Biochemist: The target is a bacterial PadR-type transcription regulator (N-terminal domain-containing protein), and the site is a largely helical surface where hydrophobic side chains lie among glutamates and glutamines. How can a nanobody cover the greasy parts while accommodating their polar neighbours?

The target sequence: MRGFIQPRLLLLLAKKTSHGYELMEALRAIPGSENLSDPGMMYRTLRQLEEAEVLRSAWDTGGRGPARRVYELTKIGHEHLEVWVAEIRKTRTHLDKFLAEYESIAENRSVKRRKRG

The starting nanobody: QVQLVETGGGLVQPGGSLKLSCAASGSIFDKYRTGWYRQAPGKQRELVATMIRDKSYISEDSVKGRFTISRDNAKNTVYLQMNSLKPEDTAVYYCNALNFLGVIETYWGQGTQVTVSS

Structure prediction before any mutation:
Amino acid sequence: MRGFIQPRLLLLLAKKTSHGYELMEALRAIPGSENLSDPGMMYRTLRQLEEAEVLRSAWDTGGRGPARRVYELTKIGHEHLEVWVAEIRKTRTHLDKFLAEYESIAENRSVKRRKRG
Amino acid sequence: QVQLVETGGGLVQPGGSLKLSCAASGSIFDKYRTGWYRQAPGKQRELVATMIRDKSYISEDSVKGRFTISRDNAKNTVYLQMNSLKPEDTAVYYCNALNFLGVIETYWGQGTQVTVSS
């Protein structure tokens, strides 16, 4: 799951502009996501994405408490998300084919046992 | 490991045209964002144009309408067509390739000088 923090962040930001703490909370809410909830990895990934013009950030001083960085997906960032979605769909298709082949073998074994038995 | 080689730079009169080429050592267009940056003396490197999955994006700056990015998949080459060149376009132009599927990786060419002077 570590390779999926980037597309998850892109998806969250495509829904709305978000503070880092909101992104971390959203990552933690994903079932089975212990590897996605590492703050150091998340902030390192956000920095890399900003350096690549995929997102941009600014200080938000309008809320209660200390100023916090807010992150926004750029036009380039929306296209990066679309590329990730296409890659994920391709991977899902390959996995579905593998499972279908396996189920075909398992089904044939079950049919043969019922006929013999 | 991707190696990028820029060609096509040179000295040109204002109003002239140049076409930059960036040849990649391997197939890059499936998983890499490719593009052109430029760096004028004393300035930070800035994005000029980029191409993602056959869609092109041009900087909103003074190059809009004058520069066009394109690619040739069979040659693993990305191009920057520069028209109506102005002295402020003088810079070293860098090709880059950014892999954003998995670990983010960025590769840069050595750059090619473009000088626009009368």

Structural biologist: Every structure and outcome here is a prediction, with no binding measurement behind it. Numbering runs sequentially along each chain, not by an antibody scheme. Initially, the nanobody's CDR1 reaches target A52, I76 and H80, while CDR2 lies along the helix bearing E79 and V83. CDR3 spans the patch from Q6 and L49 to W84 and E87. Each mutant is compared with its parent, the best design so far.

Biochemist: What does K55->D do in the nanobody's CDR2?

Structural biologist: Predicted affinity decreases sharply. K55 forms a salt bridge with target E79, whereas the mutant has no reliable docked structure. Aspartate probably replaces that attraction with repulsion.

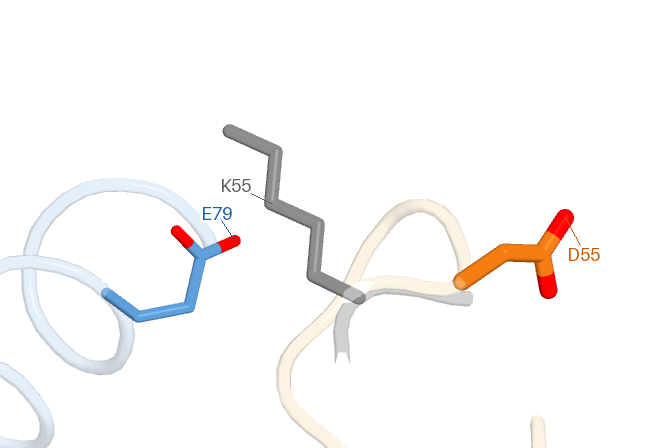
K55->D overlaid on the parent's pose near E79, with the old side chain gray, the new one orange and target residues blue. These views use one predicted model apiece and draw its polar contacts as dashes; some don't hold up in repeat predictions, and the text doesn't count them.

Biochemist: And R53->G/F100->D, in CDR2 and CDR3?

Structural biologist: This mutant is far inferior by the score. In the parent, R53 rests on target V83, and F100 lies against H80 and V83 while its backbone hydrogen-bonds to Q6 and W84. No dependable pose remains. Removing one side chain and putting charge on a hydrophobic patch could both hurt, but their effects cannot be separated.

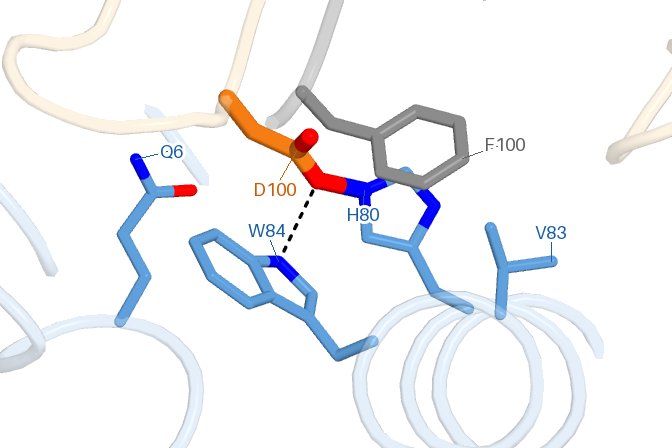
F100->D with target Q6, H80, V83 and W84.

Biochemist: What about R53->S/G102->L?

Structural biologist: Predicted affinity is much lower. The parent has R53 on target V83 and the backbone of CDR3's G102 bonded to Q6, while the mutant cannot be placed with confidence. Leucine might restrict the loop, but this pair alone cannot assign blame.

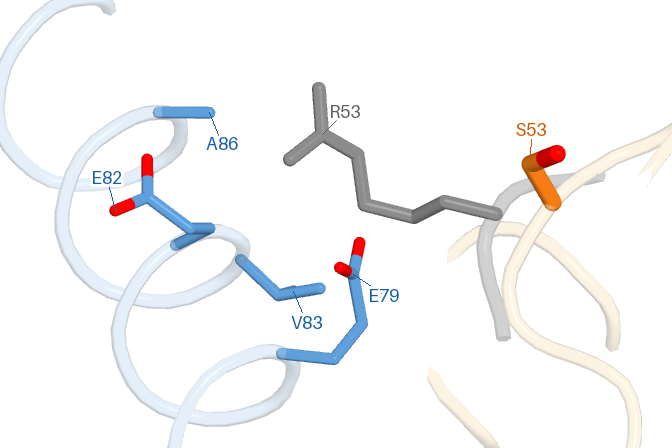
R53->S overlaid on the parent's pose, with target E79, E82, V83 and A86.

Biochemist: How does L98->I fare in CDR3?

Structural biologist: Predicted affinity is essentially unchanged, so the parent stays. Leucine sits against target A52, which isoleucine only grazes. That close fit seems to contribute little.

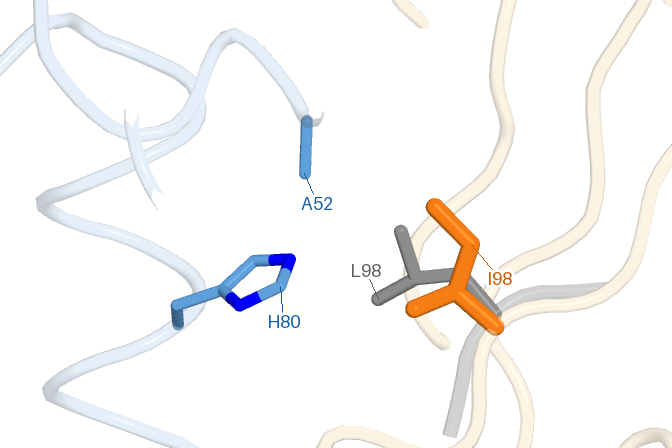
L98->I with target A52 and H80.

Biochemist: And R53->S by itself?

Structural biologist: Predicted affinity decreases steeply. Arginine's long chain covers target V83, and with serine no convincing pose emerges. This parent may depend on that cover. Serine alone suffices for a large loss, so the earlier pair says little about leucine at 102.

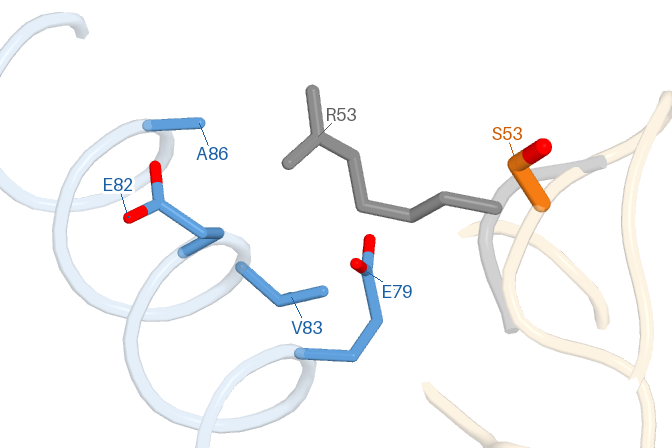
R53->S alone, overlaid on the parent's pose near target E79, E82, V83 and A86.

Biochemist: What happens with Y57->I in CDR2?

Structural biologist: Predicted affinity increases, and this mutant becomes the parent. Tyrosine contacts target E79, while isoleucine reaches both E79 and I76. A compact, branched hydrocarbon plausibly fits better against I76. The nanobody's R53 also gains a salt bridge to target E87.

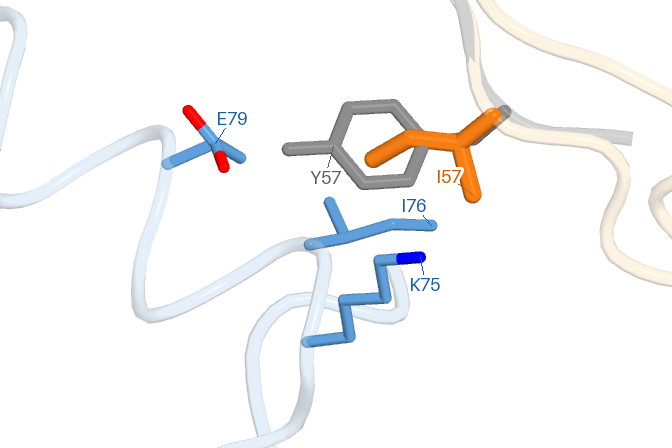
Y57->I with target K75, I76 and E79.

Biochemist: On that parent, what about L101->F/V103->L in CDR3?

Structural biologist: The two are level by the score, so neither substitution is kept. F101 retains leucine's contacts with target V83, W84 and E87 and adds a backbone hydrogen bond to Q6. L103 reaches Q6 and L49, where valine has no lasting contact. However, R53's salt bridge and F100's backbone bonds disappear, perhaps offsetting the gains.

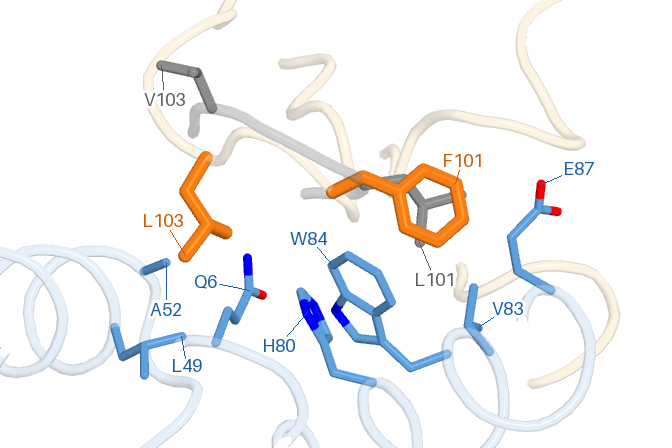
L101->F/V103->L with target Q6, L49, V83, W84 and E87.

Biochemist: And R53->I/L101->V?

Structural biologist: Predicted affinity is lower. I53 still covers target V83 but cannot form arginine's salt bridge to E87. V101 merely brushes W84, where leucine spans V83, W84 and E87, and F100 loses its backbone bond to Q6. Valine may be too short, though either substitution could contribute.

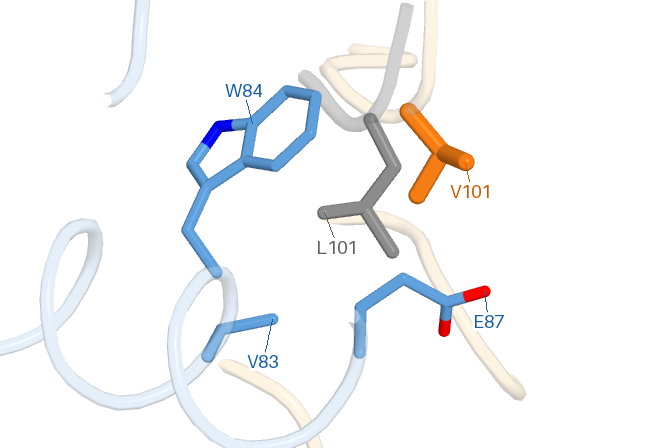
L101->V with target V83, W84 and E87.

Biochemist: What does L101->F do alone?

Structural biologist: Predicted affinity holds about steady, and the parent stays. The ring covers target V83, W84 and E87, as leucine does. Nanobody I52 gains contact with I76 and V103 with Q48, but R53's salt bridge, G102's bond to Q6 and I104's contact with L49 are lost. It looks like an even trade.

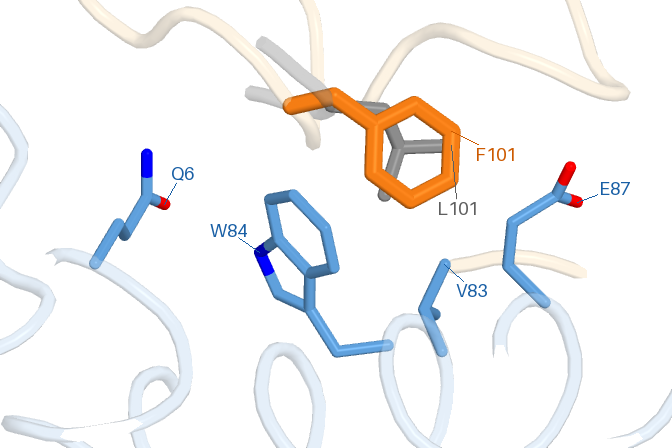
L101->F with target Q6, V83, W84 and E87.

Biochemist: What about F100->Y, next door?

Structural biologist: The mutant is inferior by the score. Tyrosine keeps the contacts with target H80 and V83 and the backbone bond to W84, but the bond to Q6 goes, as does R53's salt bridge. Those also vanish in the L101->F/V103->L mutant without a net penalty, so I suspect the added hydroxyl suits this spot poorly.

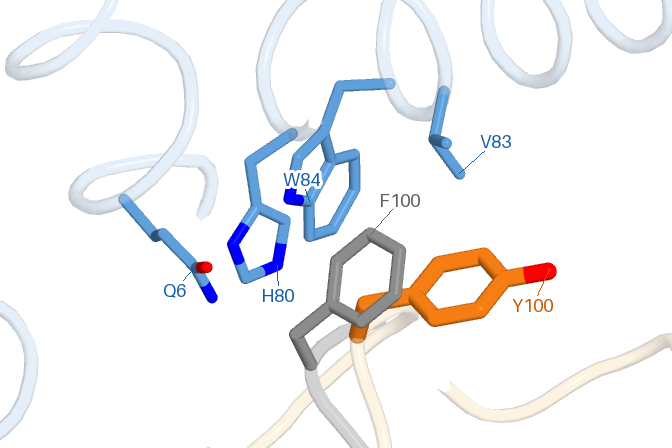
F100->Y with target Q6, H80, V83 and W84.

Biochemist: How does R33->W behave in CDR1?

Structural biologist: Predicted affinity decreases drastically. Arginine lies against target I76 and H80 and hydrogen-bonds to H80 and the backbone of A52. With tryptophan, the docking becomes uncertain. A rigid indole probably cannot reproduce arginine's reach and spread of hydrogen-bond donors.

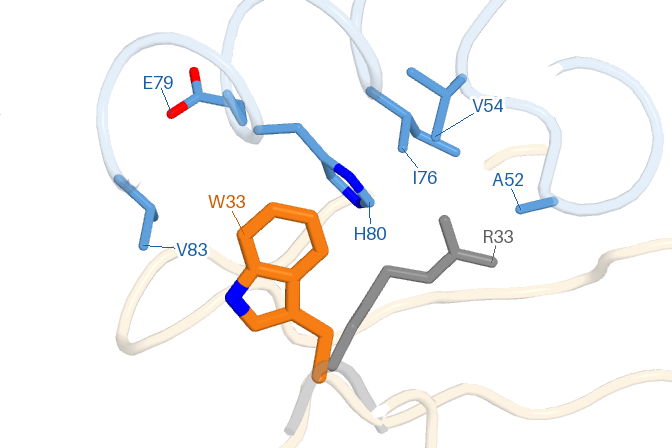
R33->W overlaid on the parent's pose, with target A52, I76 and H80.

Biochemist: And R53->S, now that the parent carries I57?

Structural biologist: Predicted affinity hardly moves, and the parent keeps its arginine. Serine scarcely reaches target V83 and gives up the E87 salt bridge, but also removes a positive charge near target K90. Nanobody R33 and Y37 gain polar contacts with target E53, while R33, L47 and K55 lose some packing. The same substitution is very costly in the starting design, so I57 may make the interface less reliant on R53.

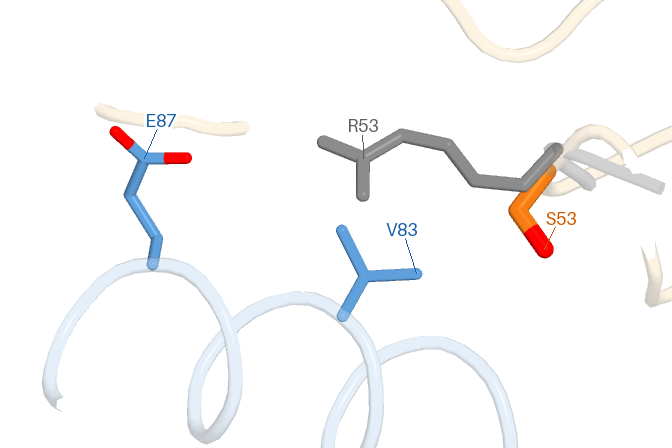
R53->S with target V83 and E87.

Biochemist: What comes of F100->I/L101->F?

Structural biologist: This pair is superior by the score and becomes the parent. I100 stays against target H80 and V83, though without the backbone bonds to Q6 and W84, and F101 covers V83, W84 and E87. Nanobody V103 gains Q48 and L49, and I52 gains I76, while R53's salt bridge, G102's bond to Q6 and I104's contact with L49 go. Since L101->F alone is neutral, I100 makes the difference, at least beside F101. Its smaller side chain may let the loop settle better.

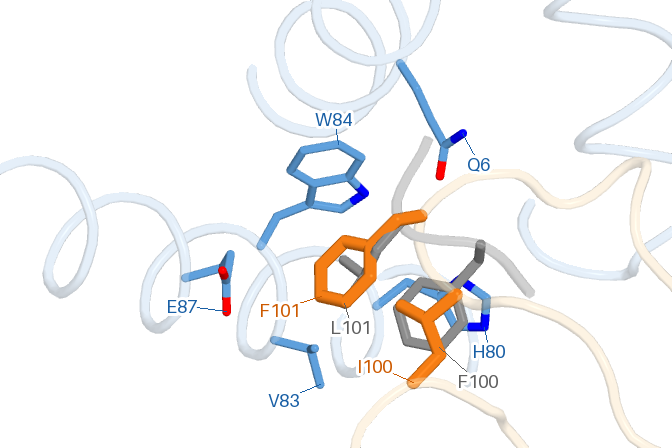
F100->I/L101->F with target Q6, H80, V83, W84 and E87.

Biochemist: What does V103->L do in this setting?

Structural biologist: There is no appreciable change in predicted affinity, so valine stays. Both residues contact target Q48 and L49. Leucine trades A52 for Q6, and F101 gains a backbone bond to Q6. Either aliphatic side chain appears adequate.

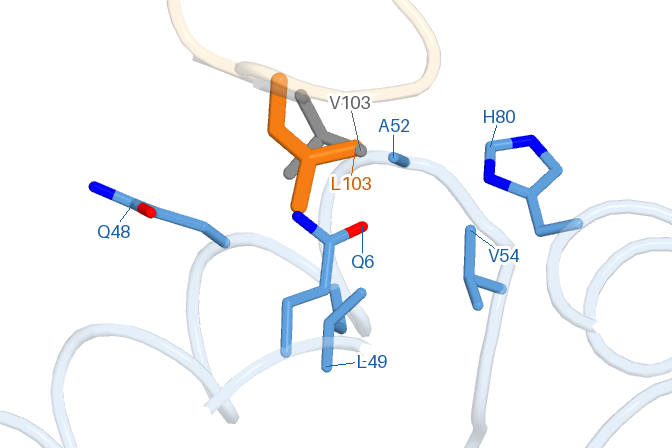
V103->L with target Q6, Q48, L49 and A52.

Biochemist: And G102->N?

Structural biologist: Predicted affinity is higher, making this the new parent. Glycine and asparagine both have only glancing contact with target Q6, so the contacts do not explain the gain. Asparagine might favor a useful turn in CDR3, but that is conjecture.

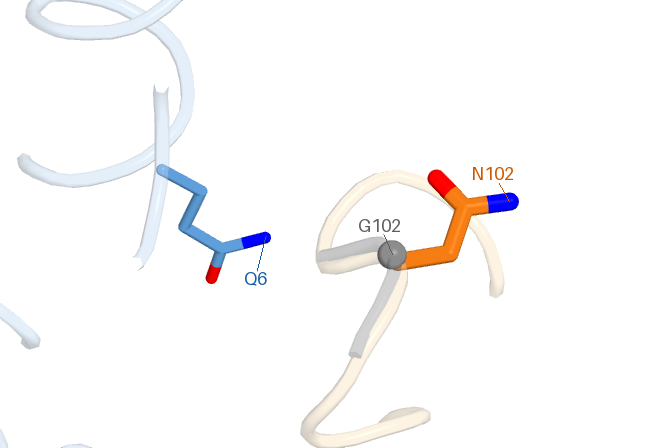
G102->N with target Q6.

Biochemist: What about F101->H?

Structural biologist: Predicted affinity decreases, so the parent stands. Histidine keeps the backbone bond to target Q6 and the contact with W84, but loses V83 and E87. Its smaller, more polar ring probably covers this patch less well.

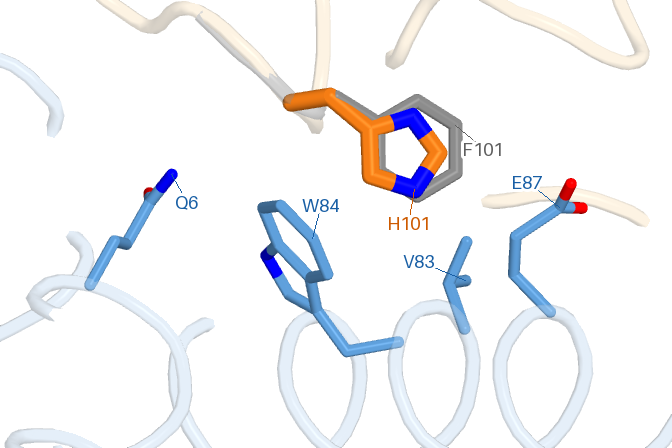
F101->H with target Q6, V83, W84 and E87.

Biochemist: Which design is best overall?

Structural biologist: The one carrying Y57->I/F100->I/L101->F/G102->N. It is far superior to the start by the score, and its interface is confidently modelled.

Its sequence: QVQLVETGGGLVQPGGSLKLSCAASGSIFDKYRTGWYRQAPGKQRELVATMIRDKSIISEDSVKGRFTISRDNAKNTVYLQMNSLKPEDTAVYYCNALNIFNVIETYWGQGTQVTVSS

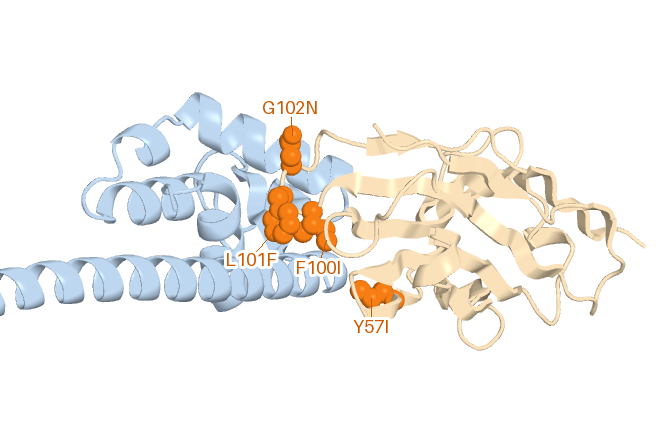
The final complex, with the target pale blue, the nanobody pale orange and side chains that differ from the start as orange spheres.

Biochemist: So what does this target want from a binder?

Structural biologist: The predictions favor hydrophobic cover held alongside well-placed polar groups. In CDR1, they favor arginine at 33, bonding to target H80 and the A52 backbone. In CDR2, they favor isoleucine at 57 against K75 and I76, and lysine at 55 beside E79. R53 covers V83 and pairs with E87 in the final design, though its importance depends on the rest of the nanobody.

In CDR3, they favor I100 with F101 over target H80, V83, W84 and E87, asparagine at 102, and valine or leucine at 103 against Q48 and L49. They argue against aspartate at 55, tryptophan at 33, tyrosine at 100 and histidine at 101. Aspartate at 100 and valine at 101 are also suspect, although each appears only alongside another substitution.